# Side-chain swaps in an antibody against a Paenibacillus carrier domain

A serine set between an aspartate and a leucine marks the site on this target, a carrier domain-containing protein from Paenibacillus. The binder is an antibody Fv. All structures and binding effects described here are predictions, and none has been measured.

Target sequence: MTNTSIDSIYNQVVHVIGKIVKKSPENIVDDHQLIEDLGLDSLLFLDLLAELEAKFGFELSIDDFDPEYFHSVHSTVAFVKDRVQA

Starting antibody: VH: EVQLVESGGGLVQPGGSLRLSCAASGFTFILHEIHWVRQAPGKGLEWVASIFAVLGATSYADSVKGRFTISADTSKNTAYLQMNSLRAEDTAVYYCARLEHDRKSGGGYLDYWGQGTLVTVSS VL: DIQMTQSPSSLSASVGDRVTITCRASQSISGRVAWYQQKPGKAPKLLIYSDSILQSGVPSRFSGSRSGTDFTLTISSLQPEDFATYYCQQKNRFTLTFGQGTKVEIK

The predicted pose of the binder on its target:
Amino acid sequence: MTNTSIDSIYNQVVHVIGKIVKKSPENIVDDHQLIEDLGLDSLLFLDLLAELEAKFGFELSIDDFDPEYFHSVHSTVAFVKDRVQA
Amino acid sequence: EVQLVESGGGLVQPGGSLRLSCAASGFTFILHEIHWVRQAPGKGLEWVASIFAVLGATSYADSVKGRFTISADTSKNTAYLQMNSLRAEDTAVYYCARLEHDRKSGGGYLDYWGQGTLVTVSS
Amino acid sequence: DIQMTQSPSSLSASVGDRVTITCRASQSISGRVAWYQQKPGKAPKLLIYSDSILQSGVPSRFSGSRSGTDFTLTISSLQPEDFATYYCQQKNRFTLTFGQGTKVEIK
């Protein structure tokens, strides 16, 4: 998707998450928890961050992290929207 | 310089509690797993618990599940090990260590260690 | 649970000897093994990670290899400072497992 709509960002984040955890995007829902529902671990999380930075063209610093940003699909999408809109 | 400094060890009676601290510096704390590894006198290394603070992810050895809780204060770059219902077999030097990820395989290894803090559980 | 069994539990060797320590996983593992050196009264020190890659500052006389579920640490020419206990370690998902240790004594 070339537009920057919220649906476009959501779909792009879900595809990245699906690539990282090896699940089809249609099997990933907004309320899924990254660890408990999708099986994310520390290495997959670092891969997720790298893919998100590459996909959306932002660069993370230590001040950008809040432990709650990456709890769920929902919070991850919110994080990306915040970084893209900056 | 990466540094890890344990504190909080001491003498405690069976059934008692103790909280260990692991103060970290020189790296991005929330992006590394922090591990507790213990060594009973004259014995080998035993993994105890880990935390990955950015996700709030924790893991425990079966021998300590339900008795020990690992946590972190990211504003202080410090991990904690709350030890409850202590037993004589918990007597050990407790090390904290940083895990670096093995990007070739998805595993990991402990590249920096603290100097340890002694916990003695004795009547 | 994956168990890591080291052999031998101890050995005595002379300066210049080739020393081999084996660590066996109880089942096939996808992860790679690390090796640690620990001297009396000190914290462990990482020697080798990812089966065979030397940590910075580790002498080239140390090497590691893998064959199936067998992982090997080799010291090609034992030096007096190599008196220590050696541990293997694997990580699978969220947990770490250490071998029991191998004590190397210098004659």

Heavy-chain residues carry the prefix H:, light-chain residues L:, and target residues no prefix. Numbering is sequential along each chain rather than by an antibody scheme.

At the start, H:Glu33 and H:His101 hydrogen-bond to the target's Ser42, while H:Phe52, H:Val54 and H:Leu55 gather around Phe45. Each design is made from, and compared with, the incumbent, meaning the best design so far.

1. What does H:F52E + H:A53L do in CDR-H2? Predicted affinity falls sharply. H:Phe52 lies against Ser42 and Phe45 in the incumbent, and H:Ala53 grazes Pro67, but the variant has no reliable placement. A carboxylate probably suits the Phe45 ring poorly, though the added bulk of leucine could also contribute.

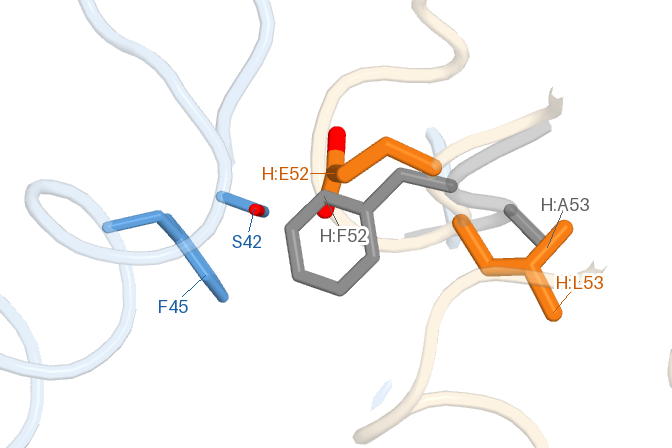
H:F52E + H:A53L overlaid on the incumbent's pose near Ser42 and Phe45, with old side chains gray, new ones orange and target residues blue. Dashes in these pictures mark polar contacts in a single prediction; the text goes by what most predictions agree on, which may be fewer bonds.

2. How does H:L31A + H:V54T + L:F94H fare? It is much less likely to bind, by the model. The original residues meet Phe65, Phe45 and Asp41, respectively, and where their replacements sit is uncertain. Each swap shrinks a nonpolar side chain or adds polarity, so lost hydrophobic packing is a plausible shared cause.

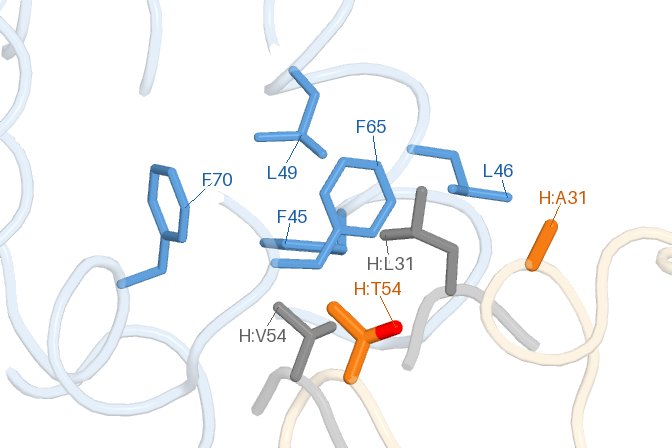
H:V54T and H:L31A with target residues Phe45, Leu46, Leu49, Phe65 and Phe70.

3. What follows from H:L31G + H:F52L + H:V54I? The predicted effect is strongly negative, and no dependable complex emerges. Glycine removes the side chain that meets Phe65, while the other swaps reshape the surface facing Phe45. Those two stay hydrophobic, so shape may matter there, but the glycine alone could explain the loss.

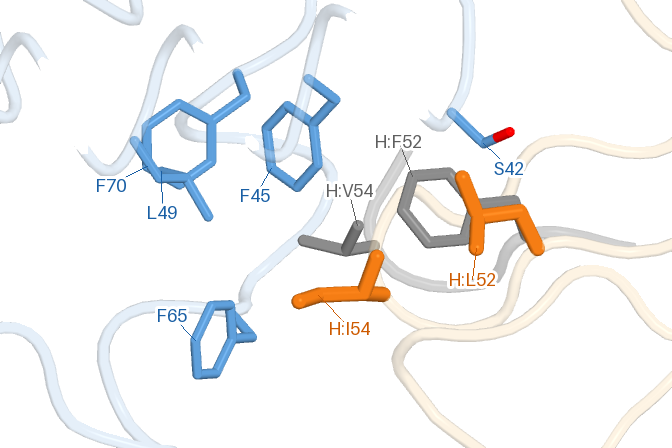
H:V54I and H:F52L among target residues including Ser42, Phe45 and Phe70.

4. What happens with H:F52P + H:R103P? Predicted affinity decreases steeply. The ring over Ser42 and Phe45 disappears, along with a CDR-H3 arginine that brushes Leu43, Leu46 and Asp47, and the model cannot settle on a pose. Proline also restricts the backbone and may distort either loop.

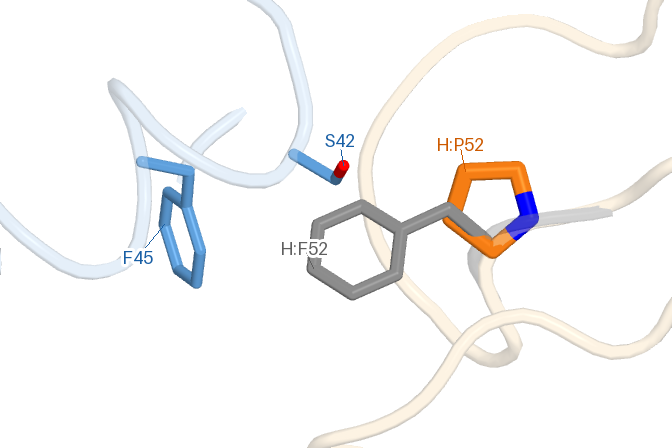
H:F52P superimposed on the incumbent's pose beside Ser42 and Phe45.

5. How does H:F52T + L:F94Y compare? Predicted affinity is far lower, with the new contacts unresolved. Tyrosine keeps a ring at the CDR-L3 position beside Asp41, whereas threonine offers Ser42 and Phase45 much less surface than phenylalanine. Every design replacing H:Phe52 has fared badly, which implicates that ring, although it is never swapped alone.

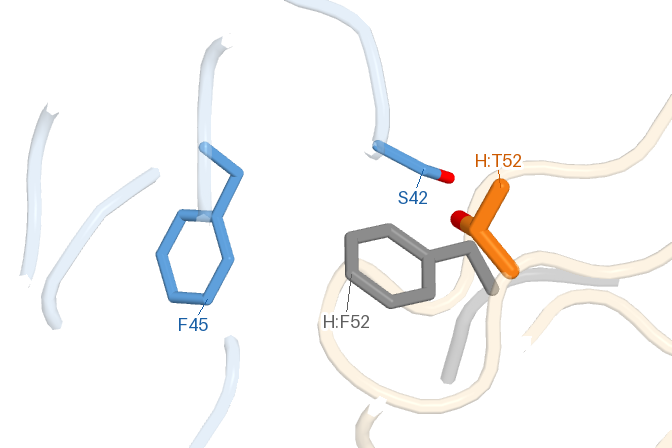
H:F52T next to the target's Ser42 and Phe45.

6. What is the effect of H:E33T + H:R103G? The model makes binding much less likely and gives no trustworthy arrangement. H:Glu33 in CDR-H1 hydrogen-bonds to Ser42, and threonine is probably too short to take its place. Glycine also gives up the arginine's light contacts and may loosen CDR-H3.

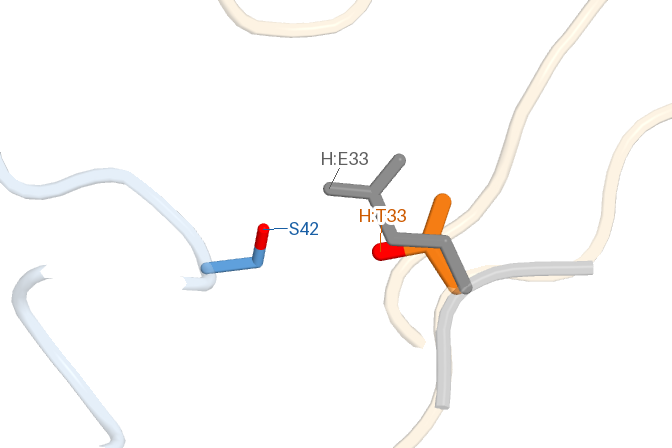
H:E33T laid onto the incumbent's pose, with the target's Ser42.

7. Where does H:T28D + H:E33N lead? Predicted affinity drops a long way, and the bound geometry becomes uncertain. H:Thr28 rests on Ile62, an unpromising neighbor for a charged aspartate. Asparagine can form hydrogen bonds, but it lacks the reach and charge that may let H:Glu33 hold the Ser42 hydroxyl.

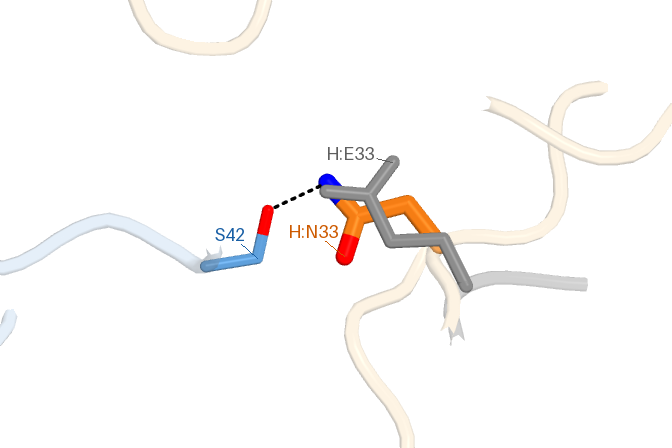
H:E33N beside the target's Ser42.

8. What comes of H:H101K + L:K91R? The predicted effect is negative. H:His101 hydrogen-bonds to Ser42 and lies against Leu43 and Leu46, while L:Lys91 has no persistent target contact. The variant cannot be placed with confidence, but a flexible, charged lysine seems a poor substitute for a compact ring that both packs and bonds.

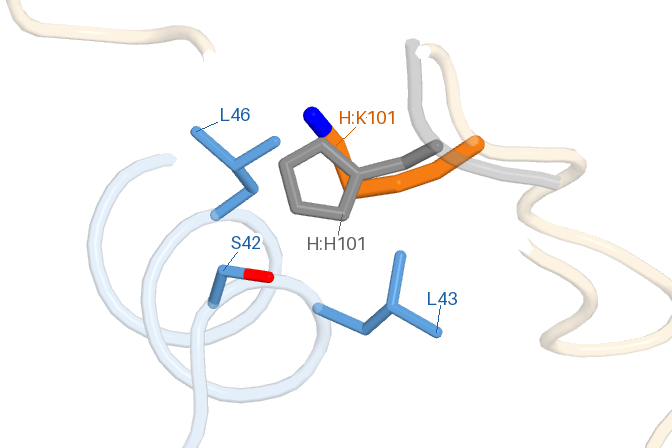
H:H101K with target residues Ser42, Leu43 and Leu46.

9. What does H:A57V + H:G106K do? Predicted affinity rises, and this design becomes the incumbent. H:Ala57 only grazes Ile35, whereas the larger valine packs against it. H:Lys106 keeps the glycine's faint contact with Leu43 and also brushes Asp41, so nonpolar packing or charge attraction could be helping. Elsewhere, H:Ile30 and H:Leu31 gain contact with Ile62, and L:Arg93 hydrogen-bonds to the Leu40 backbone, while H:Leu55 loses its packing against Leu40 and Phe70.

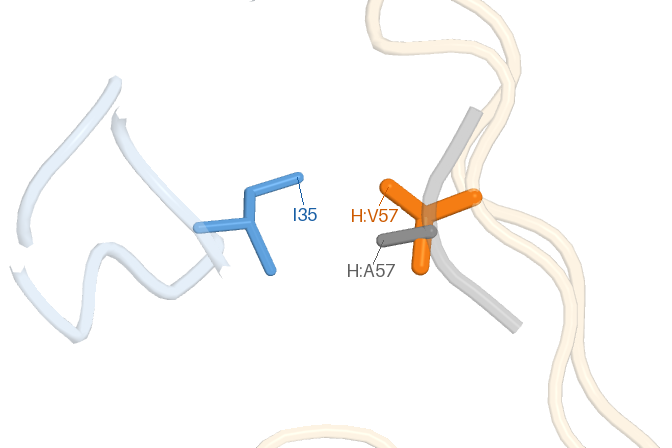
H:A57V alongside the target's Ile35.

10. How does H:E33D + L:R93G fare? Predicted affinity falls heavily, leaving no convincing pose. Aspartate keeps the charge of H:Glu33 but is one methylene shorter, perhaps too short for Ser42. Glycine removes the arginine that lies on Gly39 and bonds to the Leu40 backbone. Either loss could be responsible.

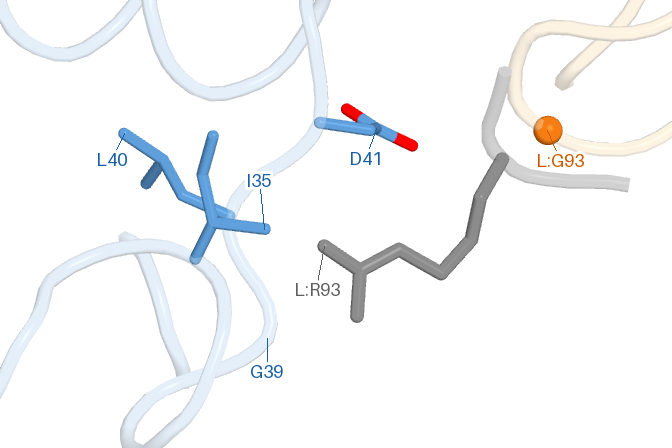
L:R93G near target residues Ile35, Gly39, Leu40 and Asp41.

11. What about H:I30A + L:R93I? This design is far less likely to bind, by the model, and its contacts cannot be assigned. Alanine would cover less of Ile62 and Phe65 than H:Ile30 does. In the light chain, an isoleucine side chain cannot donate the hydrogen bond that arginine gives to the Leu40 backbone.

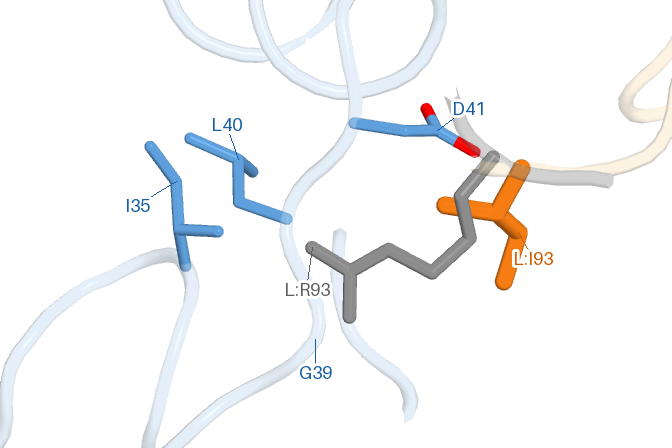
L:R93I with Ile35, Gly39, Leu40 and Asp41 of the target.

12. What happens with L:G31N + L:F94W? Predicted affinity increases greatly, and both swaps enter the incumbent. Neither the old nor the new CDR-L1 residue holds a target contact. L:Trp94 lies against Asp41 and Ser42, as the phenylalanine does in the previous incumbent, and H:Leu31 loses its packing on Ile62. The broader indole may cover its patch more fully, but the contacts alone do not explain so large a gain.

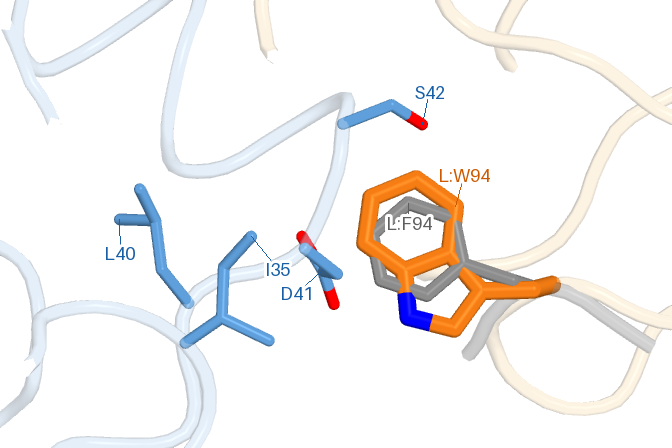
L:F94W among target residues Ile35, Leu40, Asp41 and Ser42.

13. What follows from H:H101V + H:S105V + L:R93N? Predicted affinity decreases. H:Val101 keeps Leu43 but loses Leu46 and the hydrogen bond to Ser42, and H:Val105 skims Leu43 just as serine does. L:Asn93 merely grazes Asp41, whereas arginine covers Gly39 and bonds to the backbones of Ile35 and Leu40. H:Leu55 also loses Ile35. A new salt bridge from H:Lys106 to Asp41 apparently cannot offset these losses.

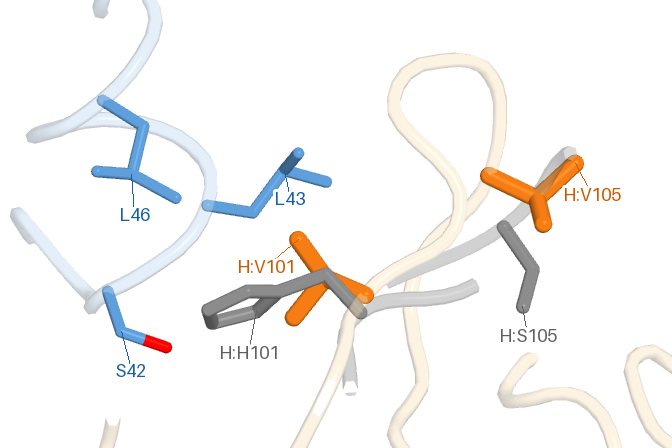
H:H101V and H:S105V with the target's Ser42, Leu43 and Leu46.

14. How does H:K104R + H:S105Y + L:S52T compare? The predicted effect is positive, so all three swaps carry forward. H:Tyr105 touches Leu43 only lightly, like the serine it replaces, and the other two positions make no lasting target contact before or after. The contacts leave this gain unexplained, though an indirect effect on loop shape is possible.

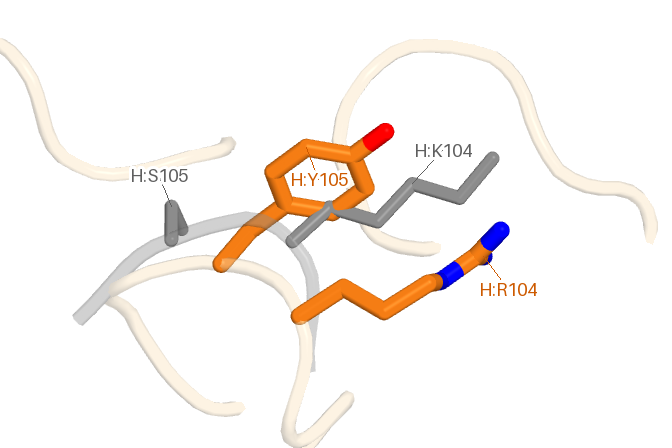
H:S105Y and H:K104R, with no target residue near enough to be drawn.

15. What is the effect of H:I30V + L:K91H? Predicted affinity is essentially unchanged, and the incumbent stays. H:Ile30 packs against Ile62 and Phe65, while the shorter valine just reaches Ile62. L:His91 brushes Ser42 as lysine does. H:Arg103 gains a hydrogen bond to the Leu46 backbone, which may balance the reduced packing.

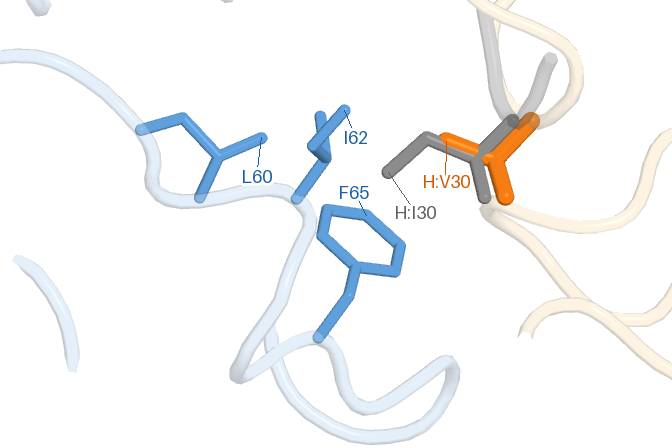
H:I30V near target residues Leu60, Ile62 and Phe65.

16. Where does H:L55R + H:V57A lead? Predicted affinity falls sharply, and the model finds no secure placement. In this incumbent, H:Leu55 nestles among Ile35, Phe45 and Phe70, while H:Val57 only skims Ile35. The starting antibody accommodates H:Ala57, so a charged arginine in that hydrophobic patch is the likelier cause.

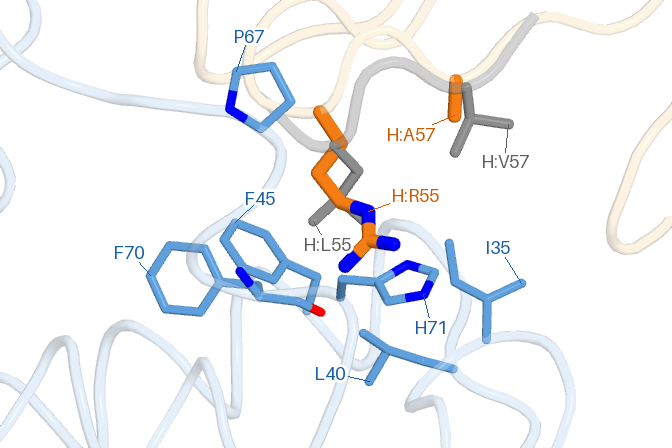
H:L55R + H:V57A overlaid on the incumbent's pose, with target residues including Ile35, Phe45 and Phe70.

17. What comes of H:L55N + H:R103K? The predicted effect is large and negative, with no clear binding mode. Asparagine is close to leucine in size but would bring a polar amide to Ile35, Phe45 and Phe70. H:Arg103 now lies along Leu46 and forms a salt bridge with Asp47, and lysine may miss that geometry despite keeping the charge.

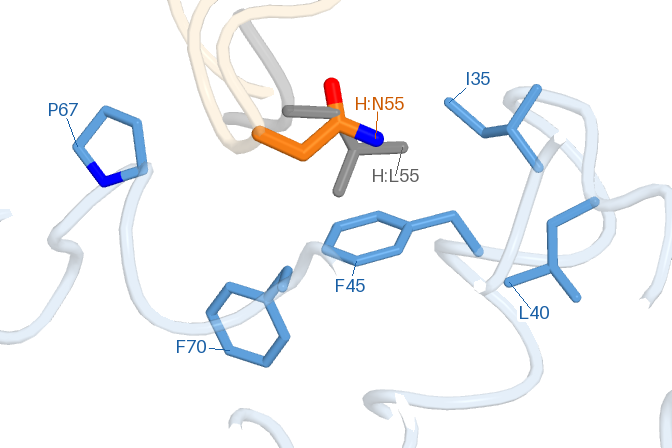
H:L55N amid the target's Ile35, Leu40, Phe45, Pro67 and Phe70.

18. What does L:R93Y + L:W94R do? Binding becomes much less likely, by the model, and the pose is undetermined. L:Arg93 bonds to the Ile35 and Leu40 backbones, while L:Trp94 now covers Ile35, Asp41 and Ser42. The variant still offers an arginine and an aromatic ring, but in reverse order, suggesting that their placement matters.

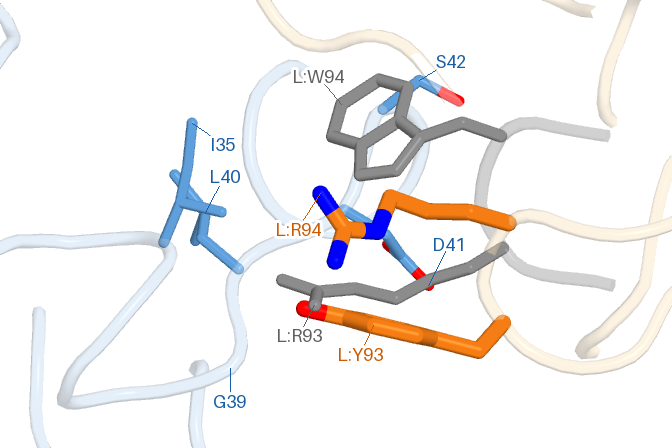
L:R93Y + L:W94R with target residues Ile35, Gly39, Leu40, Asp41 and Ser42.

Design 14 is the best overall, with predicted affinity far above that of the start and a confidently modelled interface. It carries H:A57V + H:K104R + H:S105Y + H:G106K + L:G31N + L:S52T + L:F94W.

Final antibody: VH: EVQLVESGGGLVQPGGSLRLSCAASGFTFILHEIHWVRQAPGKGLEWVASIFAVLGVTSYADSVKGRFTISADTSKNTAYLQMNSLRAEDTAVYYCARLEHDRRYKGGYLDYWGQGTLVTVSS VL: DIQMTQSPSSLSASVGDRVTITCRASQSISNRVAWYQQKPGKAPKLLIYSDTILQSGVPSRFSGSRSGTDFTLTISSLQPEDFATYYCQQKNRWTLTFGQGTKVEIK

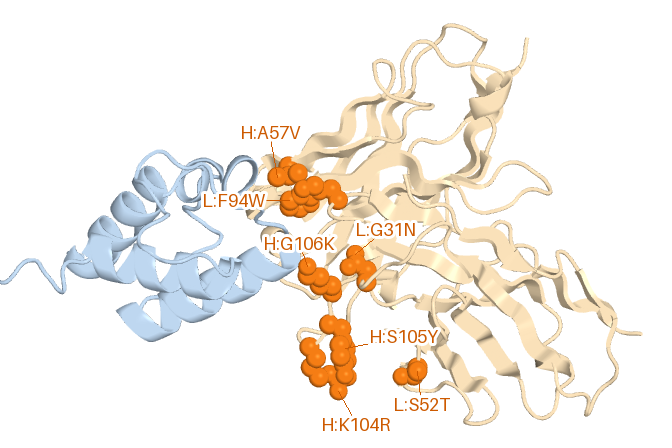
The whole final complex, with the target pale blue, the binder pale orange and side chains that differ from the start as orange spheres.

The predictions favor hydrogen bonds to Ser42 within a largely hydrophobic surround. The serine's partners are a long carboxylate at H:Glu33 and a polar ring at H:His101. Around Phe45, they favor an aromatic H:Phe52 and aliphatic H:Val54 and H:Leu55, the last also reaching Ile35 and Phe70. H:Leu31 meets Leu46, framework residue H:Thr74 meets Phe65, and H:Ile30 covers Ile62 and Phe65, though valine appears tolerable there.

The model also favors a long hydrogen-bond donor at L:Arg93 for the target's backbone, a broad ring at L:Trp94 over Asp41 and Ser42, and H:Arg103 opposite Asp47. Because every design combines swaps, these preferences remain inferences. The changes to avoid, on these predictions, are shortening the side chains that hydrogen-bond to the target, removing the ring of H:Phe52, and placing charged or polar groups against the Phe45 patch.